# Nanobody design against a Nitrospirales HEAT repeat protein

The site on this HEAT repeat domain-containing protein from Nitrospirales posed a problem of mixed chemistry. Its helices placed leucines and a phenylalanine among glutamates, arginines and threonines, so a binder had to cover nonpolar surface without stranding polar groups. All structures and binding outcomes here were computed, not measured.

Target sequence: MYIKTDPKNSEGSSRTLLFHQDPDIRLDAALQLGGDTNRIADQRLALEALTTALEDPCSTVQEAVLQSLMRMSVKNG

Starting nanobody (VHH) sequence: QVQLVESGGGLVQPGGSLRLSCAASGFTLSNYPTGWYRQAPGKQRELVARFLVSTLALYADSVKGRFTISGDNAKNTVYLQMNSLKPEDTAVYYCNAVRVDLGGGIRYYSYWGQGTQVTVSS

Structure prediction before any mutation:
């Protein structure tokens, strides 16, 4: 059974990653989104936010995004 | 081949409305993150709205409450309804979709339309 009543941290971190003006804060959000989660909705949202953030203009944020995407691909594989 | 085609831009007065469309071919938009960016002269391209596959839409603070992203899966099309337009909304608006393939490594593909000009001026 999948429950969508508590999408904690994934939505907030996604908003931060996509819109925050400070690249250090966006970097932290990218790493948080690649963290462990057991909810399918949280995993899908994190993947979509990280994928969007591949367009981030800051290279250190892009590297954190790629690191999180790689972490998620190993977890699924 | 993948193609995104934007339409619906134009010249409007402040307070007016426009509806932008982004029609896709070559892949199914609803399977991938799709969104709208804009770029004003001399500025970096900025994300305006992101329509996520699960019913969540995220917006830049500058447009929240005025812009609405939506989709029509049957037409493979994403829309941006822009209300209460302001001169600072003047920009070229771009549709973007991103595909990520995680099998055996990370490969990603970013697709952009050619853009549609929105000009808000008295």
């Amino acid at each position: 059974m999948y429950i969508k009543t508590d999408p904690k941290n994934s939505e907030g971190s996604s908003r931060t990653l996509l819109f925050h003006q400070d690249p250090d804060i966006r970097l932290d959000a990218a790493l948080q989104l690649g963290g462990d989660t057991n909810r399918i909705a949280d995993q899908r949202l994190a993947l979509e936010a990280l994928t969007t953030a591949l367009e981030d203009p800051c290279s250190t944020v892009q590297e954190a995004v790629l690191q999180s995407l790689m972490r998620m691909s190993v977890k699924n594989g | 081949q993948v193609q995104l085609v934007e339409s619906g831009g134009g010249l409007v007065q402040p307070g007016g409305s426009l509806r932008l469309s982004c029609a896709a071919s070559g892949f199914t938009l609803s399977n991938y993150p799709t969104g709208w960016y804009r770029q004003a002269p001399g500025k970096q391209r900025e994300l305006v709205a992101r329509f996520l596959v699960s019913t969540l839409a995220l917006y830049a603070d500058s447009v929240k409450g005025r812009f609405t992203i939506s989709g029509d899966n049957a037409k493979n099309t994403v829309y941006l309804q822009m209300n209460s337009l302001k001169p600072e909304d003047t920009a070229v608006y771009y549709c973007n979709a991103v595909r990520v393939d995680l099998g055996g490594g990370i490969r990603y593909y970013s697709y952009w339309g050619q853009g549609t000009q929105v000009t808000v001026s008295s």

Numbering ran sequentially along each chain, not by an antibody scheme. Each candidate made one replacement in the nanobody and was compared with the baseline, the best design up to that point.

1. V98L lengthened a CDR3 valine that rested on target T51. The predicted annotation was affinity-neutral, and the starting design remained the baseline. Leucine reached target T52 as well as T51, but this extra contact apparently added little.

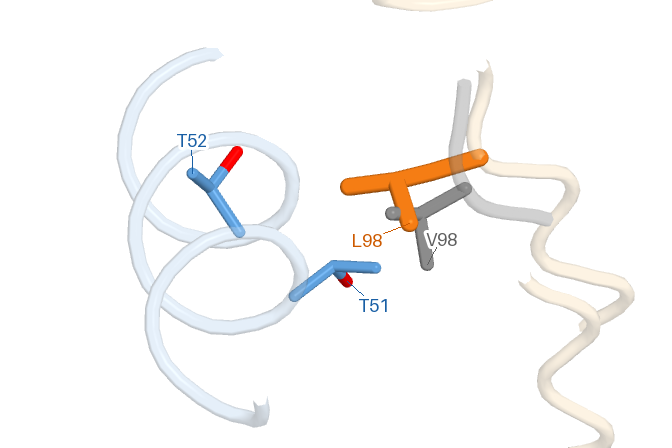
V98L beside target T51 and T52, with the old side chain gray, the new one orange and target residues blue. These views use one predicted model apiece and draw its polar contacts as dashes; only those that persist from model to model count as bonds in the text.

2. S54L replaced a CDR2 serine that had no steady contact with the target. Predicted affinity turned out about the same, and serine stayed. Leucine found no lasting partner either, so its nonpolar surface presumably went unused.

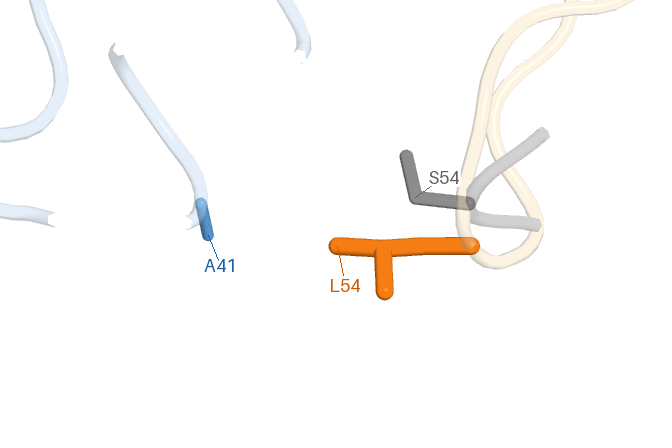
S54L with target A41.

3. Y108F removed the hydroxyl from a CDR3 tyrosine lying against target L54. Modelled binding probably improved, and this candidate became the baseline. Phenylalanine touched target T51, L54 and E55, although binder R50 lost its hydrogen bond to target T52 and binder V53 its packing on target E48. Without a hydroxyl to keep solvated, the ring may have settled more fully against the helix.

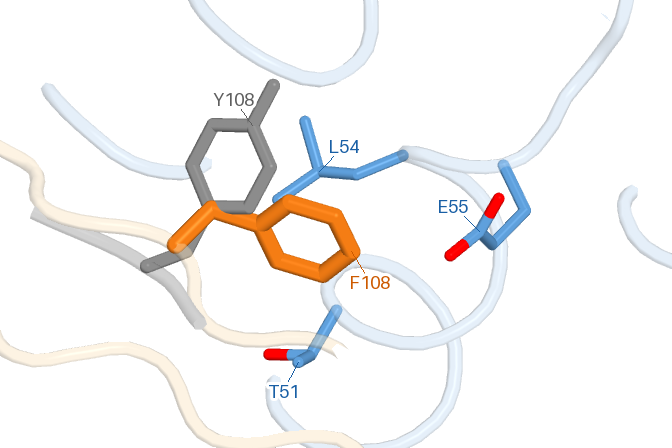
Y108F with target T51, L54 and E55.

4. V53P changed a CDR2 valine that touched target L45 and hydrogen-bonded through its backbone to target E48. The computed annotation was affinity-neutral, so valine was kept. Proline, which has no amide hydrogen, simply packed against E48. Binder S54 formed hydrogen bonds to that glutamate and binder R50 regained its bond to target T52, perhaps offsetting the lost backbone bond and binder L52's lost contact with target A49.

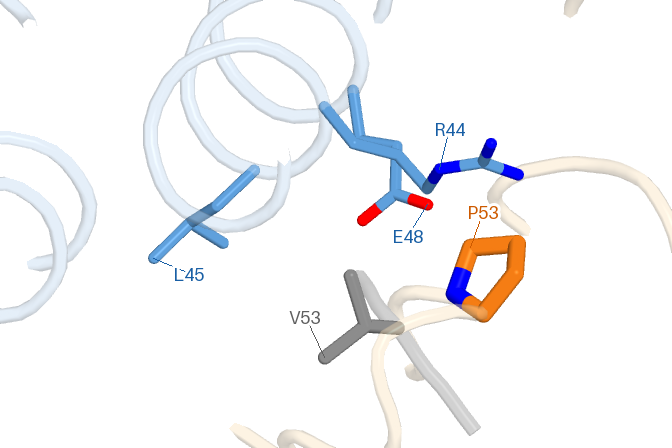
V53P with target R44, L45 and E48.

5. L52N put an amide in place of a CDR2 leucine nestled among target L18, L45, E48 and A49. Predicted affinity turned out far lower, and the replacement was dropped. The complex could not be modelled with confidence, leaving no new contacts to read. Asparagine is close to leucine in size, which suggested that polarity was unwelcome in this largely nonpolar patch.

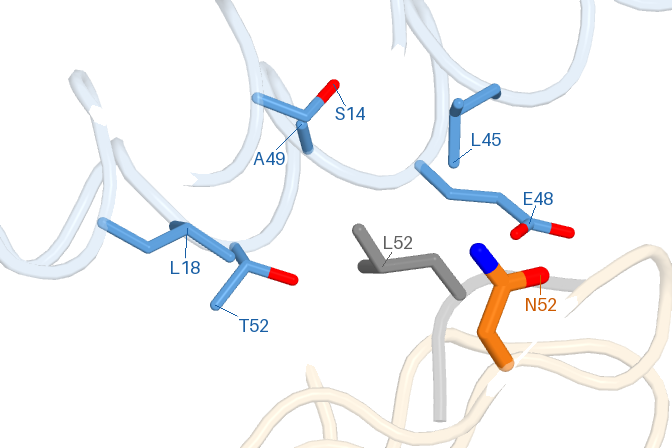
L52N with target S14, L18, L45, E48, A49 and T52.

6. L52V shortened the same leucine, the one lying on target L18, L45, E48 and A49. Modelled binding probably deteriorated sharply, and the baseline stood. Again no reliable binding arrangement emerged. Together with asparagine, valine implied that the position needed both leucine's nonpolar character and its reach or shape.

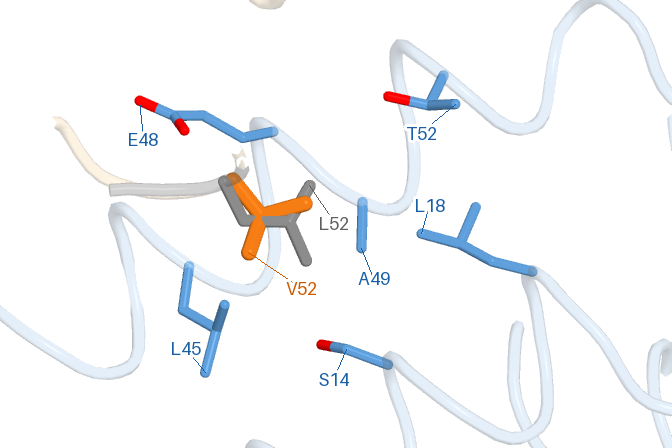
L52V with target S14, L18, L45, E48, A49 and T52.

7. N31P replaced a CDR1 asparagine that only grazed target R44. The predicted annotation was affinity-reducing, and asparagine stayed. The backbone at position 31 gained a hydrogen bond to R44, and binder R50 one to target T52, but binder I106 left target L66 and binder F108 left target E55. A stiffer CDR1 may have shifted the nanobody at the expense of CDR3 packing.

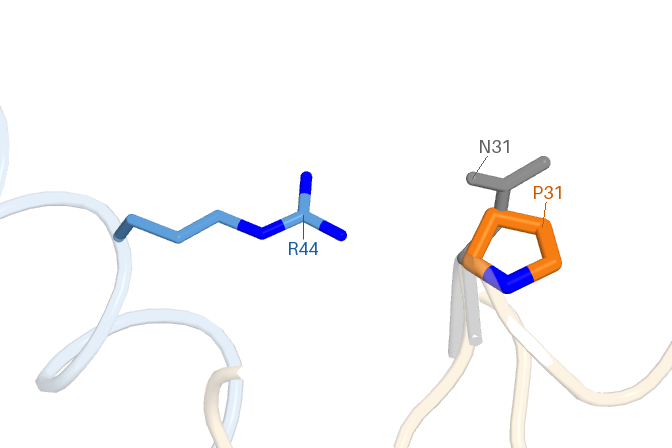
N31P with target R44.

8. L56I moved the branch point of a CDR2 leucine that lay on target E11 and L45. Computed affinity turned out lower, so the baseline was unchanged. Isoleucine kept L45 but missed E11. A salt bridge from binder R45 to target E55 and a backbone hydrogen bond from binder L102 to target S73 also disappeared. Leucine's shape seemed better suited to spanning E11 and L45.

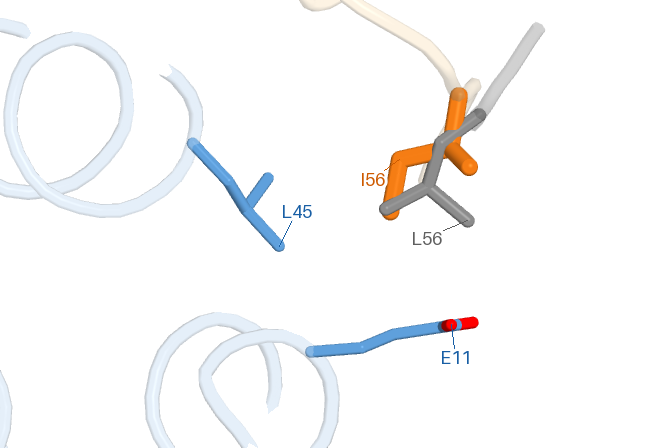
L56I with target E11 and L45.

9. P33N replaced a CDR1 proline that rested against target E48. Modelled binding probably improved greatly, and this candidate became the baseline. Asparagine hydrogen-bonded to the side chain and backbone of E48 and to target T52, while binder W112 gained a hydrogen bond to target E55. Binder R45 lost its salt bridge to E55, and binder V53 its backbone bond to E48. The amide, both donor and acceptor, likely satisfied polar groups that proline could only cover.

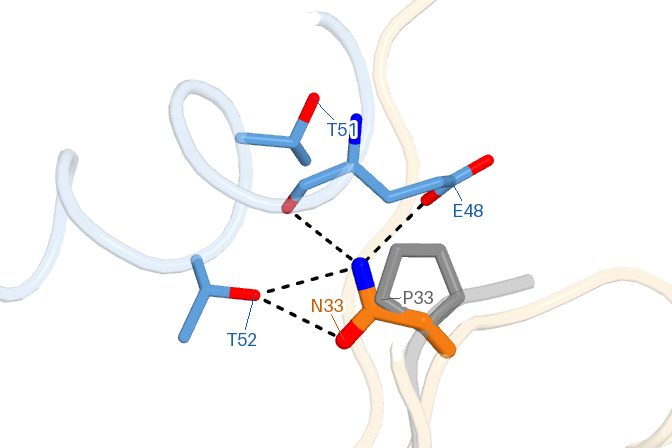
P33N with target E48, T51 and T52.

10. L58V shortened a CDR2 leucine that covered target S14, R15 and F19. The predicted annotation was affinity-reducing, and leucine was retained. Valine touched only F19, apparently too short to reach the others. Binder L52 also lost contact with target A49, and binder W112 its hydrogen bond to target E55.

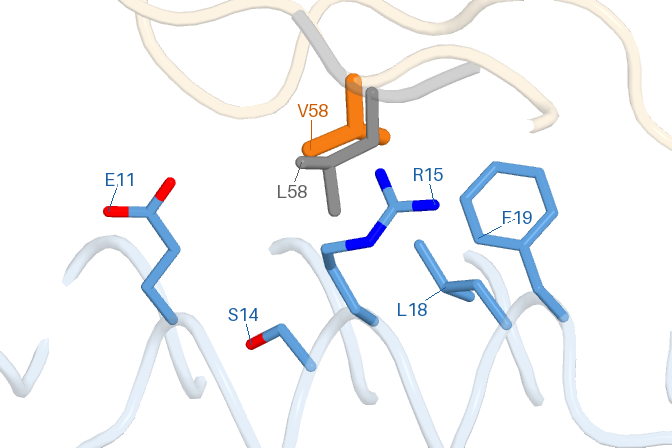
L58V with target E11, S14, R15, L18 and F19.

11. R99S removed the charge of a CDR3 arginine that just brushed target T51. Predicted affinity turned out essentially unchanged, and the baseline kept arginine. Serine made similarly marginal contact, suggesting that this side chain contributed little to the interface.

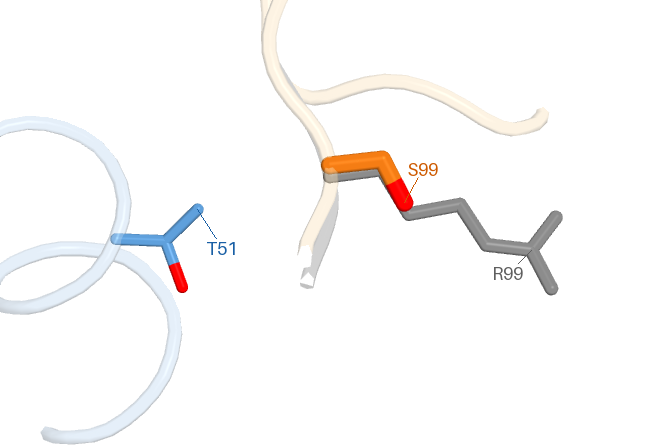
R99S with target T51.

12. L56G removed the CDR2 side chain that spanned target E11 and L45. Modelled binding probably deteriorated, and glycine was not adopted. It made no steady contact, binder N33 lost hydrogen bonds to target E48 and T52, and binder L52 left target L18. Gains elsewhere, including binder Q44 against target P57 and binder R45 bonding to the backbone of target E55, did not compensate. As with isoleucine, distant contacts changed, so this leucine may have steadied the whole binding orientation.

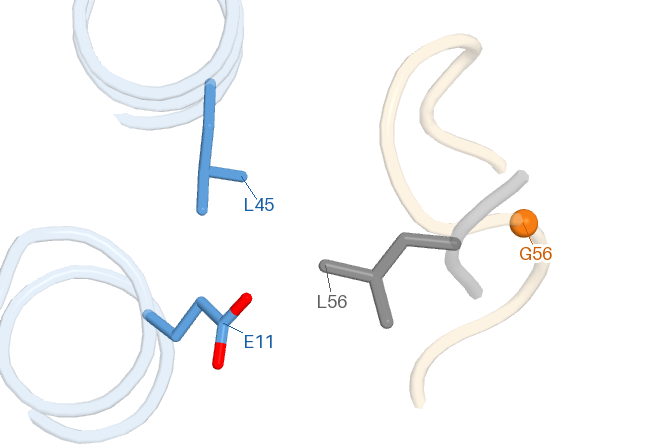
L56G with target E11 and L45.

13. L102D introduced a negative charge at a CDR3 leucine that packed on target S73 and hydrogen-bonded to it through the backbone. The computed annotation was affinity-reducing, so leucine stayed. Aspartate lost S73 and only skimmed target N76, while binder I106 came away from target M70. The carboxylate probably preferred water and loosened this end of the loop.

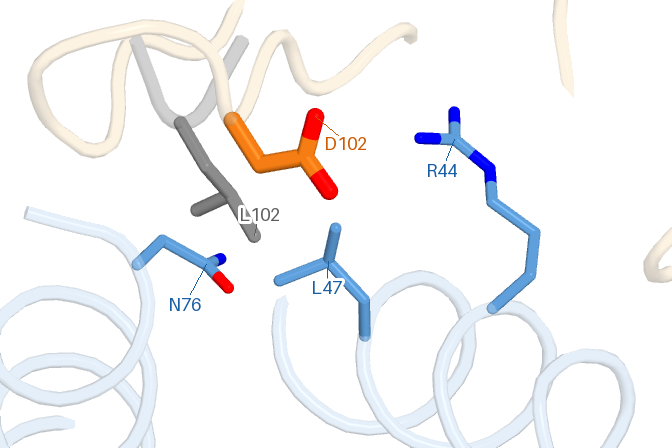
L102D with target R44, L47 and N76, the old binder superimposed on the new pose.

14. L58P placed a proline where CDR2 leucine covered target S14, R15 and F19. Predicted affinity turned out lower, and the baseline held. Like valine, proline reached only F19, and a new contact between binder V53 and target L45 did not make up the difference. Insufficient reach was the simplest explanation for both replacements.

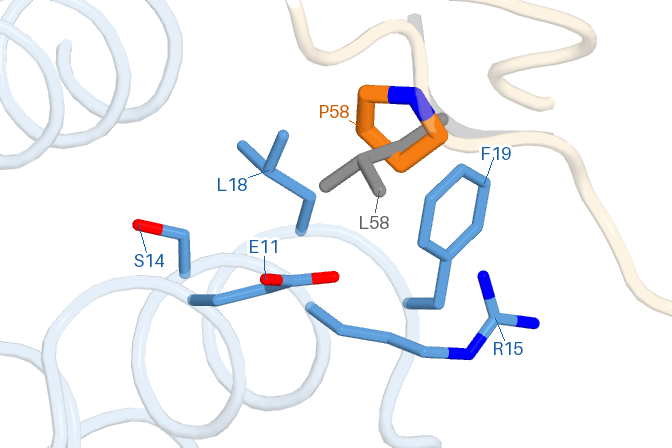
L58P with target E11, S14, R15, L18 and F19.

15. Y59F removed the hydroxyl from a CDR2 tyrosine in faint contact with target R15 and F19. Modelled binding probably persisted unchanged, and tyrosine was kept. The backbone at position 59 formed a hydrogen bond to R15, with no evident benefit. The hydroxyl seemed unimportant at this edge of the interface.

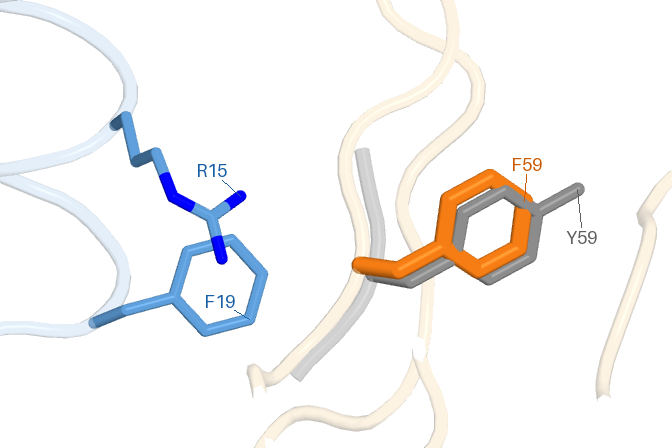
Y59F with target R15 and F19.

16. F108L replaced the CDR3 ring lying across target T51, L54 and E55. The predicted annotation was affinity-reducing, and phenylalanine stayed. Leucine touched only L54, as the original tyrosine had. The position appeared to favor a broad ring without a polar tip.

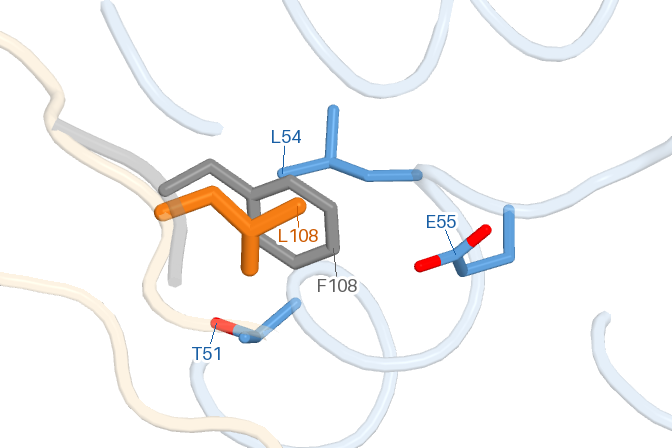
F108L with target T51, L54 and E55.

The best design overall was candidate 9, which carried Y108F and P33N. It had a confidently modelled interface and was predicted to bind far better than the starting nanobody.

Final sequence: QVQLVESGGGLVQPGGSLRLSCAASGFTLSNYNTGWYRQAPGKQRELVARFLVSTLALYADSVKGRFTISGDNAKNTVYLQMNSLKPEDTAVYYCNAVRVDLGGGIRFYSYWGQGTQVTVSS

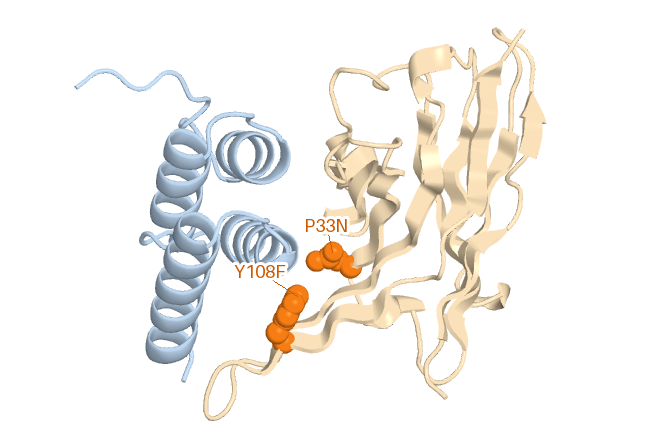
The final complex, with the target pale blue, the nanobody pale orange and the side chains changed by P33N and Y108F as orange spheres.

The predictions favored a binder with a hydrogen-bonding amide at position 33, facing target E48 and T52, and well-fitted nonpolar side chains elsewhere. In CDR2 this meant leucine at 52 against target L18, L45 and A49, at 56 across target E11 and L45, and at 58 over target S14, R15 and F19. In CDR3 it meant phenylalanine at 108 on target T51, L54 and E55, and leucine rather than aspartate at 102 beside target S73. Binder L47, I106, S110 and W112 also contacted the target but were never varied, while positions 53, 54, 59, 98 and 99 tolerated the replacements tried without gaining from them. The predictions argued against shortening or rebranching the CDR2 leucines, placing proline at 31, trading the ring at 108 for leucine and, most strongly, making position 52 polar or smaller.